The target is bacterial translation initiation factor IF-1.

Target sequence: MPKDDLVNVEGKISNLSGGGVYSITLENGLEISARLCGKMKRFKIKVVVGDRVTVGVSPYDPTHGLILHRHKF

Starting antibody Fv, numbered sequentially along each chain: VH: QVQLVQSGAEVKKPGASVKVSCETSGYISSTDTISWVRQAPGHGLEWMGWILLIPGITNYAQKLQGRVTMTTDTSTSTAYMELRSLRSDDTAVYYCARANFLTRILRYWGQGTLVTVSS VL: DIQMTQSPSSVSASVGDRVTITCRASQGISNRLAWFQHKPGKAPKLLIYAASKLQSGVPSRFSGSGSGTDFTLTISSLQPEDFATYYCQQSYSGAFTFGQGTRLEIK

The two are predicted to dock like this:
Amino acid sequence: MPKDDLVNVEGKISNLSGGGVYSITLENGLEISARLCGKMKRFKIKVVVGDRVTVGVSPYDPTHGLILHRHKF
Amino acid sequence: QVQLVQSGAEVKKPGASVKVSCETSGYISSTDTISWVRQAPGHGLEWMGWILLIPGITNYAQKLQGRVTMTTDTSTSTAYMELRSLRSDDTAVYYCARANFLTRILRYWGQGTLVTVSS
Amino acid sequence: DIQMTQSPSSVSASVGDRVTITCRASQGISNRLAWFQHKPGKAPKLLIYAASKLQSGVPSRFSGSGSGTDFTLTISSLQPEDFATYYCQQSYSGAFTFGQGTRLEIK
């Protein structure tokens, strides 16, 4: 599906699983897996447990998300 | 606590359209969906599609592509399913069911709406 | 679409019997399978989700098992209120599909 079908959801990094996969706990308490978006990878942005992030999730493939932004504080 | 209330039964002629409403209660987030499921007499349950309540993104069953339109009115927390070009085999009870697109569990169901298509 | 095939199509049983209904997916769906009970004039009722997790308020005589492509719903001791049609449903893909149903009737 096109990237413009992503739904942005807010959450916190809950675990760093290795291999570039992060566990995110969403505001509703659900957990999903996500990877950093290409921009964040190219700029070598790192995230740690507790960071607030915006995750793009496709309703058509909702088990895997894309971390789009790390919020400061 | 989530409740879904559907519009009343309808009788339609072949070739007409029908629009069924489903009003949902409770908090609505950007991950909440309404699925539409129907059952024709003597047949099993058939999933028709879902709509993401905010902002109204849809996914339709392939066999209904081109005949079904699902919409939402966020001000009234109501989802709609419109089925066009009705045929006699569209006679069924139509249900709405609420889920979250992340978990995809159809836990809450409306009471059903009987649509009868007859000449 | 992912096809879901239930077996048997119908079963006649007596109160107290153990009944097993199977569901096979046309491809692997992990544990993304639910079981529903459906009685005439009522909305479908969720029994089992995630293949084996019992929905709140559902009697413990209902259980589910399986992963991948093969799934089973078991009713350990039938009660009069259990005579209904049962459906499996996959939620692995963005498009859901139901099995064709298994009708459980009084012998």
């Amino acid at each position: 599906m096109p990237k413009d079908d992503l739904v942005n959801v807010e959450g916190k990094i809950s675990n760093l699983s290795g291999g570039g996969v992060y566990s995110i706990t969403l505001e509703n308490g659900l957990e999903i897996s996500a990877r950093l978006c290409g921009k964040m990878k190219r700029f070598k942005i790192k995230v740690v447990v507790g960071d607030r992030v915006t995750v793009g999730v496709s309703p058509y493939d909702p088990t895997h998300g894309l971390i789009l932004h790390r919020h400061k504080f | 606590q989530v409740q879904l209330v559907q519009s009343g039964a309808e009788v339609k002629k072949p070739g007409a359209s029908v629009k069924v409403s489903c009003e949902t209660s409770g908090y609505i987030s950007s991950t909440d969906t309404i699925s539409w499921v129907r059952q024709a007499p003597g047949h099993g349950l058939e999933w028709m599609g879902w709509i993401l309540l905010i902002p109204g993104i849809t996914n339709y069953a392939q066999k209904l592509q081109g005949r079904v339109t699902m919409t939402t009115d966020t001000s009234t927390s109501t989802a709609y399913m419109e089925l066009r070009s009705l045929r006699s085999d569209d006679t069924a009870v139509y249900y709405c069911a609420r889920a979250n697109f992340l978990t995809r569990i159809l836990r809450y169901w409306g009471q059903g709406t009987l649509v009868t298509v007859s000449s | 679409d992912i096809q879901m095939t239930q077996s048997p199509s119908s079963v006649s049983a007596s109160v107290g019997d153990r009944v097993t209904i199977t569901c096979r997916a046309s491809q692997g769906i992990s544990n993304r399978l639910a079981w529903f009970q459906h009685k005439p004039g009522k909305a479908p009722k969720l029994l089992i989700y995630a293949a084996s997790k019992l929905q709140s308020g559902v009697p413990s005589r209902f259980s589910g098992s399986g992963s991948g492509t093969d799934f089973t719903l078991t009713i350990s001791s039938l009660q009069p209120e259990d005579f209904a049609t049962y459906y499996c449903q996959q939620s692995y893909s963005g498009a859901f599909t139901f099995g064709q149903g298994t009708r459980l009737e009084i012998k």

All structures and outcomes here are computed rather than measured, each effect coming from a comparison of predicted interfaces.

## Trial 1: heavy 55

The swap P55K in heavy CDR-H2 is predicted to be beneficial. Proline makes no consistent contact, whereas lysine hydrogen-bonds to the backbone of target Leu6. A long, flexible donor appears to reach a partner that proline cannot. This design becomes the incumbent, the best so far.

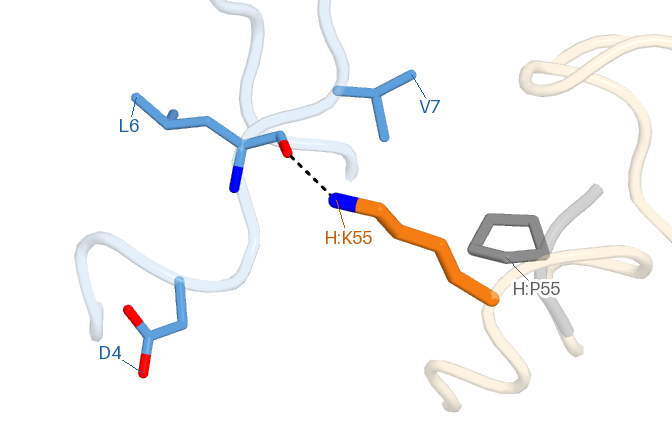
Heavy P55K beside target Asp4, Leu6 and Val7, with the old side chain gray, the new one orange and target residues blue. Dashes in these pictures mark polar contacts in a single prediction; the text goes by what most predictions agree on, which may be fewer bonds.

## Trial 2: heavy 55

With heavy K55R, the design is predicted to bind worse. Arginine loses the bond to target Leu6 and only grazes target Asp5, while heavy Phe101 loses contact with target Pro62. Since the charge is conserved, the size and geometry of lysine probably matter. Lysine stays.

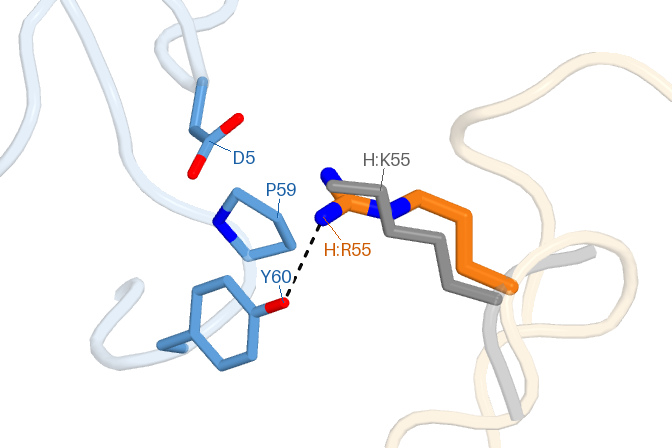
Heavy K55R near target Asp5, Pro59 and Tyr60, with the old binder overlaid on the new pose.

## Trial 3: heavy 30 and 102, light 92

Heavy S30R (CDR-H1), heavy L102V (CDR-H3) and light Y92P (CDR-L3) together give a predicted loss and are discarded. Heavy 30 remains marginal to target Val7 and Asn8, and light 92 has no stable contact either way. Heavy Leu102 rests against target Leu26, but the shorter valine merely brushes target Val9, Leu26 and Leu30. Looser hydrophobic packing is a plausible cause, though no swap is isolated.

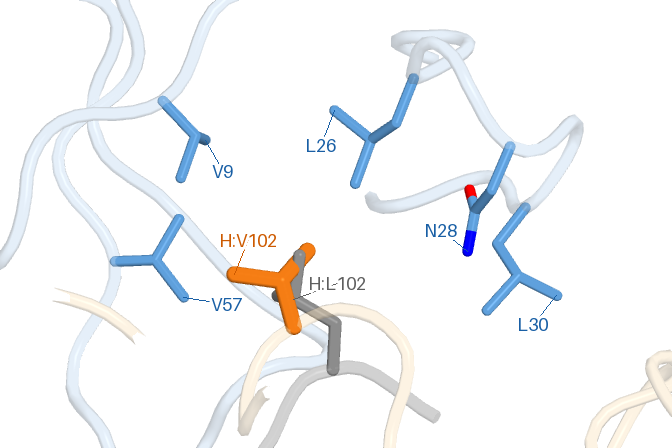
Heavy L102V among target Val9, Leu26, Asn28, Leu30 and Val57.

## Trial 4: heavy 31, 50 and 57

Combining heavy T31W (CDR-H1) with W50L and I57M (CDR-H2) is predicted to be strongly deleterious. Heavy Trp31 settles against target Val9, light Tyr92 reaches target Thr63, and heavy Met57 keeps target Asp5 while exchanging Tyr60 for Pro59. However, heavy Leu50 loses the tryptophan's contacts with target Pro59 and Tyr60, and heavy Phe101 leaves target Pro62. A broad aromatic face suits proline and tyrosine rings, so its removal may contribute. The incumbent stands.

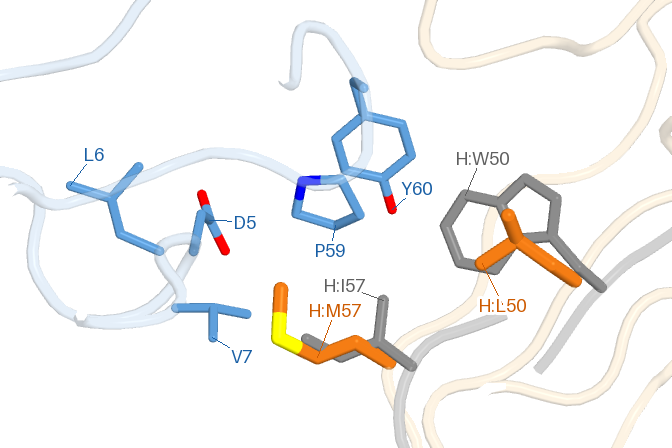
Heavy I57M and W50L near target Asp5, Pro59 and Tyr60.

## Trial 5: heavy 103

Heavy T103D, in CDR-H3, brings a predicted gain and is carried forward. Aspartate makes less contact with target Leu30 than threonine does, but other contacts appear. Heavy Lys55 bonds to the backbone of target Asp4, heavy Arg104 bonds to the backbone of target Pro59, and heavy Ile57 meets that proline. The benefit therefore seems indirect, perhaps arising from how the loop sits.

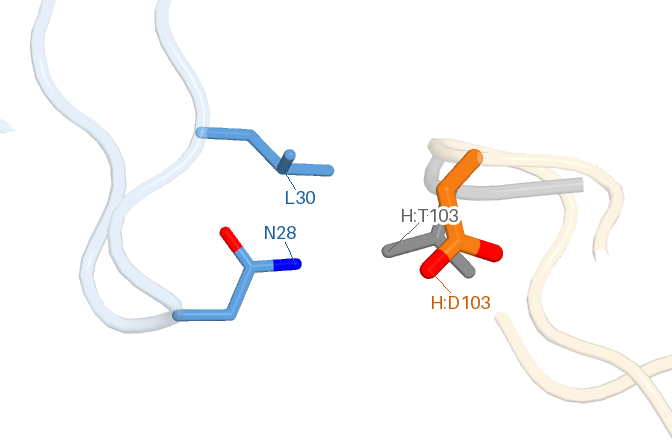
Heavy T103D beside target Asn28 and Leu30.

## Trial 6: light 31

Light N31S, in CDR-L1, is predicted to be neutral and is not adopted. Neither small polar side chain engages the target consistently.

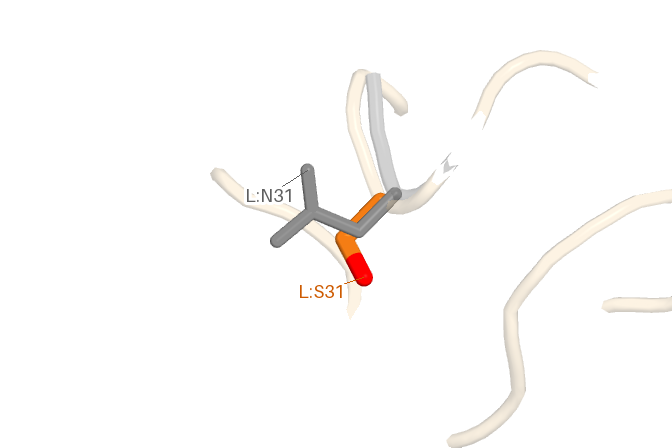
Light N31S, with no target residue close enough to be drawn.

## Trial 7: heavy 52, 101 and 104

Heavy L52F (CDR-H2) with F101R and R104E (CDR-H3) produces a large predicted loss, and the incumbent is retained. Heavy Arg101 keeps target Pro59 and Pro62 and bonds to the former's backbone, but abandons target Val7 and Val57. Heavy Glu104 still touches target Pro62, yet its carboxylate cannot donate the bonds that arginine makes to the target backbone at Pro59 and Tyr60.

The pose also shifts. Heavy Phe52 takes up target Pro59 and Tyr60, which heavy Trp50 loses, and heavy Lys55 trades its bond to target Asp4 for a salt bridge with Asp5. Heavy Thr31 and Leu102 reach target Pro59 and Val7, respectively. These additions apparently fail to compensate, although the loss cannot be assigned to one swap.

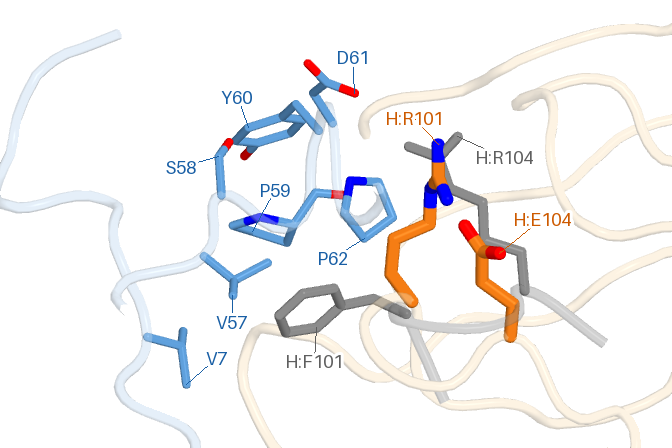
Heavy F101R and R104E near target Val7, Val57, Pro59, Tyr60 and Pro62.

## Trial 8: heavy 33

The predicted effect of heavy T33S, in CDR-H1, is neutral, so threonine remains. Neither residue has a persistent target contact. Elsewhere, heavy Leu52 gains contact with target Pro59 and heavy Lys55 loses its bond to target Asp4, changes that may be minor or may cancel.

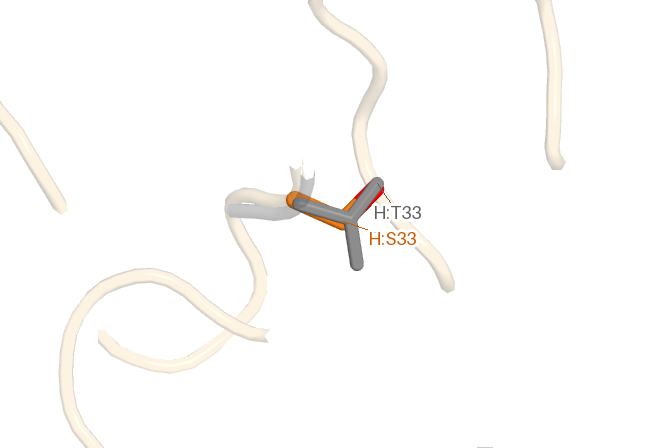
Heavy T33S, with no target residue near enough to be shown.

## Trial 9: heavy 58

Heavy T58V, in CDR-H2, is predicted to be neutral and leaves the incumbent in place. Both residues bond to target Tyr60 through the backbone, which probably explains why the threonine hydroxyl is dispensable.

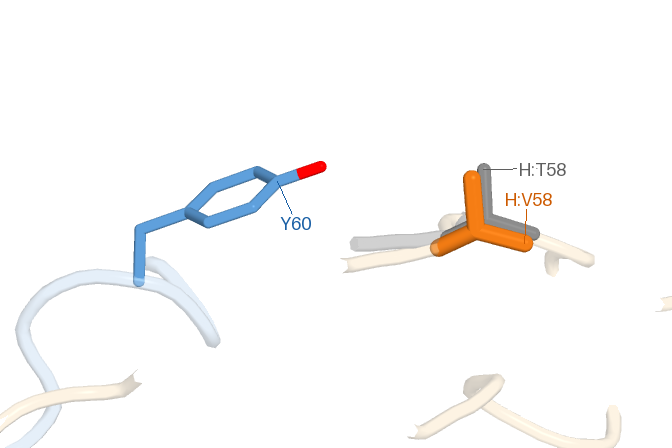
Heavy T58V beside target Tyr60.

## Trial 10: heavy 102

The heavy L102I variant is predicted to bind worse and is set aside. Isoleucine lies against target Val57 but gives up leucine's contact with target Leu26. Heavy Lys55 and Ile57 also lose target Asp4 and Asp5, respectively. Isoleucine, like the valine of trial 3, branches close to the backbone, a shape that may suit this hydrophobic patch poorly.

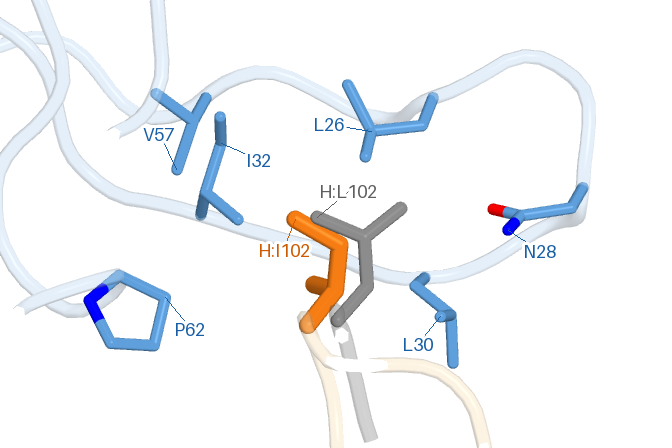
Heavy L102I among target Leu26, Leu30, Ile32, Val57 and Pro62.

## Trial 11: heavy 52

Heavy L52R is predicted to be strongly deleterious and is rejected. Leucine lightly touches target Val7 and Pro59, whereas with arginine the complex cannot be placed reliably, so no new contacts can be described. A bulky charge may be unwelcome beside these nonpolar residues.

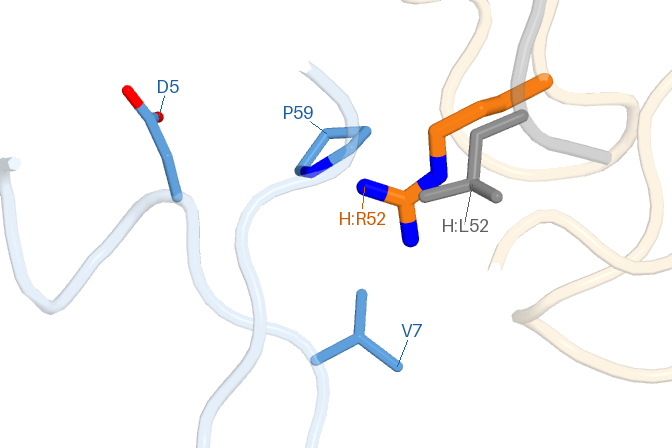
Heavy L52R with target Asp5, Val7 and Pro59.

## Trial 12: heavy 101

A single swap, heavy F101I, gives a large predicted loss. Phenylalanine spans target Val7, Val57, Pro59 and Pro62, while isoleucine retains only Pro59. New contacts from heavy Leu52 to target Pro59 and from heavy Leu102 to target Leu30 do not rescue it. The site seems to need the breadth of the ring as well as hydrophobicity, and phenylalanine stays.

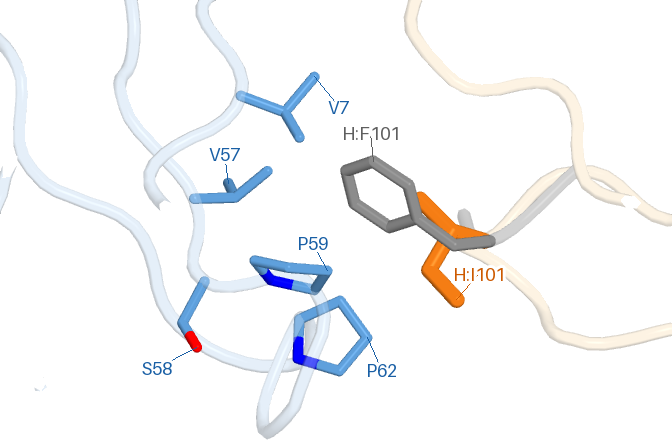
Heavy F101I among target Val7, Val57, Pro59 and Pro62.

## Trial 13: heavy 33 and 58, light 31

Heavy T33D, heavy T58L and light N31S are together predicted to bind better, and all pass into the new incumbent. Heavy 33 and light 31 still lack stable contacts, and heavy Leu58 preserves the backbone bond to target Tyr60. Heavy Leu52 gains target Pro59 as heavy Lys55 loses target Asp4, but the same exchange is neutral in trial 8, so the contacts do not explain the gain. Light N31S is neutral alone, and neither heavy swap is isolated.

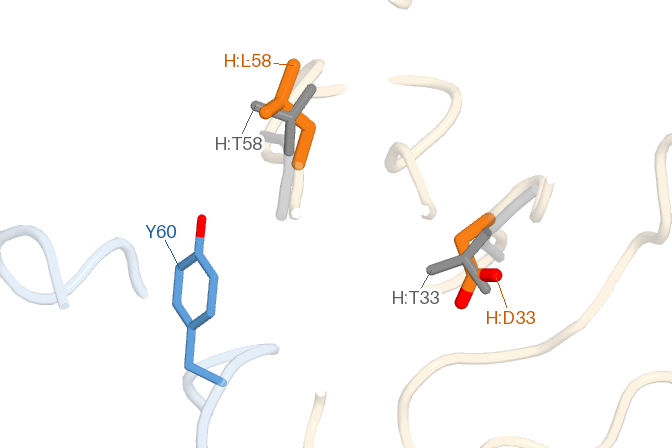
Heavy T58L and T33D, shown with target Tyr60.

## Trial 14: heavy 58, 101 and 103

The heavy swaps L58Y, F101V and D103G yield a large predicted loss and are dropped. Heavy Tyr58 keeps the backbone bond to target Tyr60, and heavy Gly103 only skims target Asn28 and Leu30. Heavy Val101 holds target Pro59 alone, while heavy Arg104 loses its bond to target Tyr60 and its contact with Pro62. Trial 12 makes the missing phenylalanine a likely contributor, though glycine may also loosen the loop.

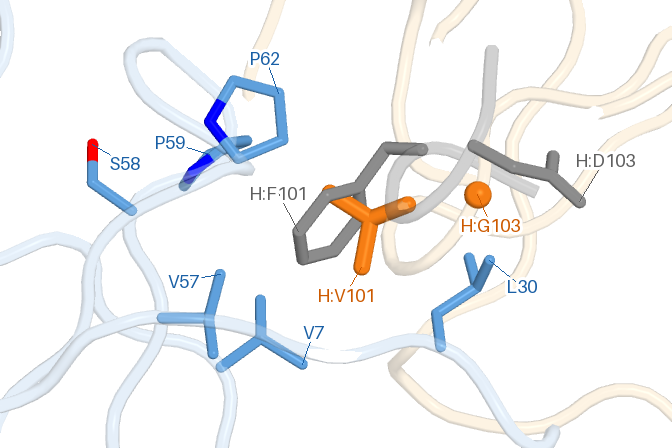
Heavy F101V and D103G near target Val7, Leu30, Val57, Pro59 and Pro62.

## Trial 15: heavy 52

Heavy L52N is predicted to be deleterious, and leucine is kept. In the incumbent it sits against target Pro59, a contact that asparagine does not sustain. Together with the arginine result, this suggests a preference for a nonpolar side chain.

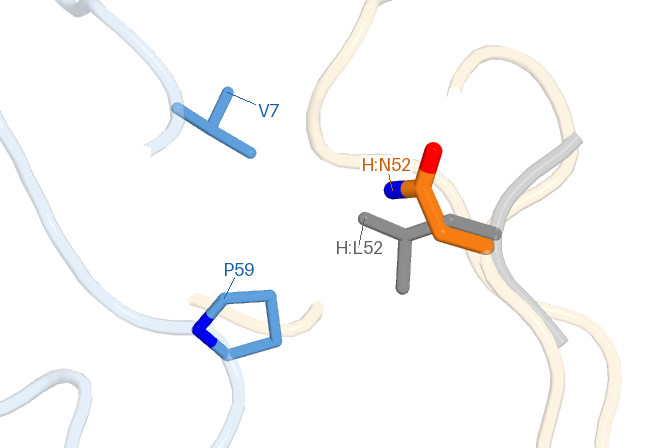
Heavy L52N beside target Val7 and Pro59.

## Trial 16: heavy 101

With heavy F101A, the design is predicted to bind far worse, so the incumbent holds. Of the surface formed by target Val7, Val57, Pro59 and Pro62, alanine retains only a faint touch on Pro62. A methyl group presumably leaves most of this patch uncovered.

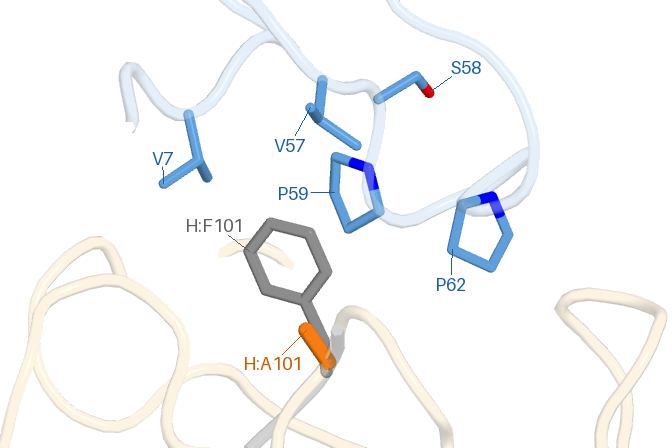
Heavy F101A facing target Val7, Val57, Pro59 and Pro62.

## Trial 17: heavy 57, 103 and 104

Heavy I57V, D103E and R104K, each chemically conservative, add up to a predicted loss and are not retained. Heavy Val57 keeps target Pro59 and Tyr60 but loses Asp5. Heavy Glu103 lies closer against target Leu30, and heavy Lys55 regains target Asp4. Heavy Lys104 still touches target Pro62 but lacks the backbone bonds to Pro59 and Tyr60. Arginine's broad guanidinium group may bridge these better, though the swaps cannot be separated.

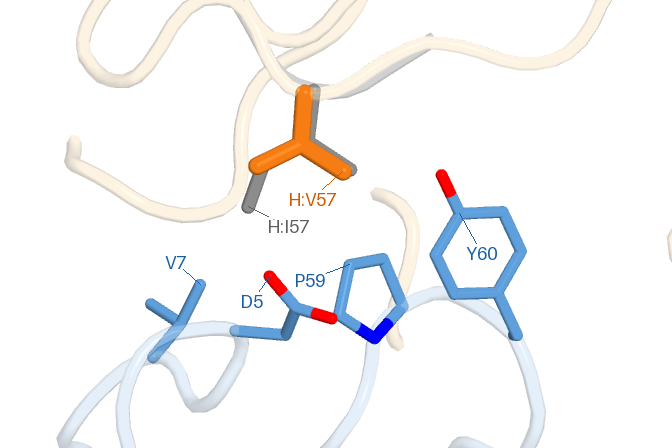
Heavy I57V near target Asp5, Val7, Pro59 and Tyr60.

## Trial 18: heavy 103

Heavy D103I is predicted to be deleterious, and aspartate remains. A glancing contact with target Leu30 gives way to an equally faint one with target Asn28, which explains little. As in trial 5, aspartate may act through the conformation of the loop.

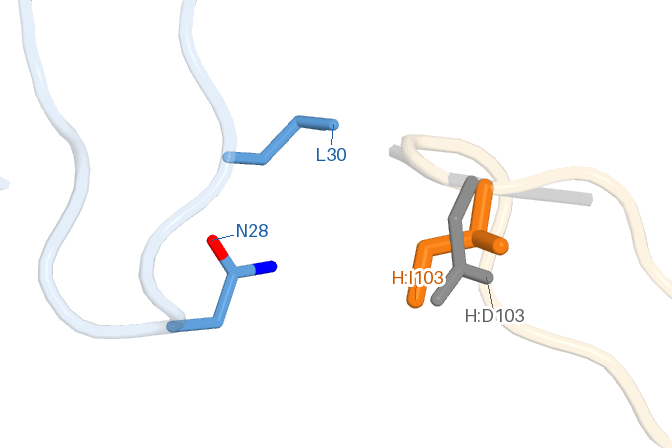
Heavy D103I beside target Asn28 and Leu30.

## What the target favors

The best design is that of trial 13, carrying heavy T33D, P55K, T58L and T103D with light N31S. It is predicted to bind far better than the start, and its interface is modelled with confidence.

Final sequence: VH: QVQLVQSGAEVKKPGASVKVSCETSGYISSTDDISWVRQAPGHGLEWMGWILLIKGILNYAQKLQGRVTMTTDTSTSTAYMELRSLRSDDTAVYYCARANFLDRILRYWGQGTLVTVSS VL: DIQMTQSPSSVSASVGDRVTITCRASQGISSRLAWFQHKPGKAPKLLIYAASKLQSGVPSRFSGSGSGTDFTLTISSLQPEDFATYYCQQSYSGAFTFGQGTRLEIK

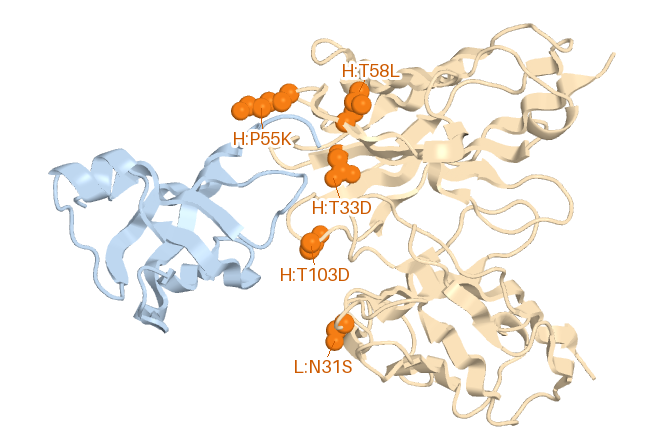
The final complex, with the target pale blue, the binder pale orange and side chains that differ from the start as orange spheres.

The predictions favor an interface carried by heavy CDR-H2 and CDR-H3 and centered on the target loop from Pro59 to Pro62. Heavy 101 is best served by phenylalanine, covering target Val7, Val57, Pro59 and Pro62, and heavy 102 by leucine against target Leu26 and Val57. Nonpolar heavy Leu52 meets target Pro59. Heavy Trp50, Ile57 and Asn59 surround target Tyr60, although none is varied alone.

The favored hydrogen bonds largely address the target backbone, with heavy Lys55 reaching Leu6 and heavy Arg104 reaching Pro59 and Tyr60, though Arg104 is changed only in combinations. Aspartate is preferred at heavy 103 despite little direct contact. Heavy 58 bonds through its own backbone and tolerates threonine, valine or leucine.

The predictions argue against smaller aliphatic residues at heavy 101, polar or charged ones at heavy 52, early branching at heavy 102, isoleucine at heavy 103 and arginine at heavy 55. On this surface, even a swap that conserves charge or hydrophobicity can bring a predicted loss when it alters shape.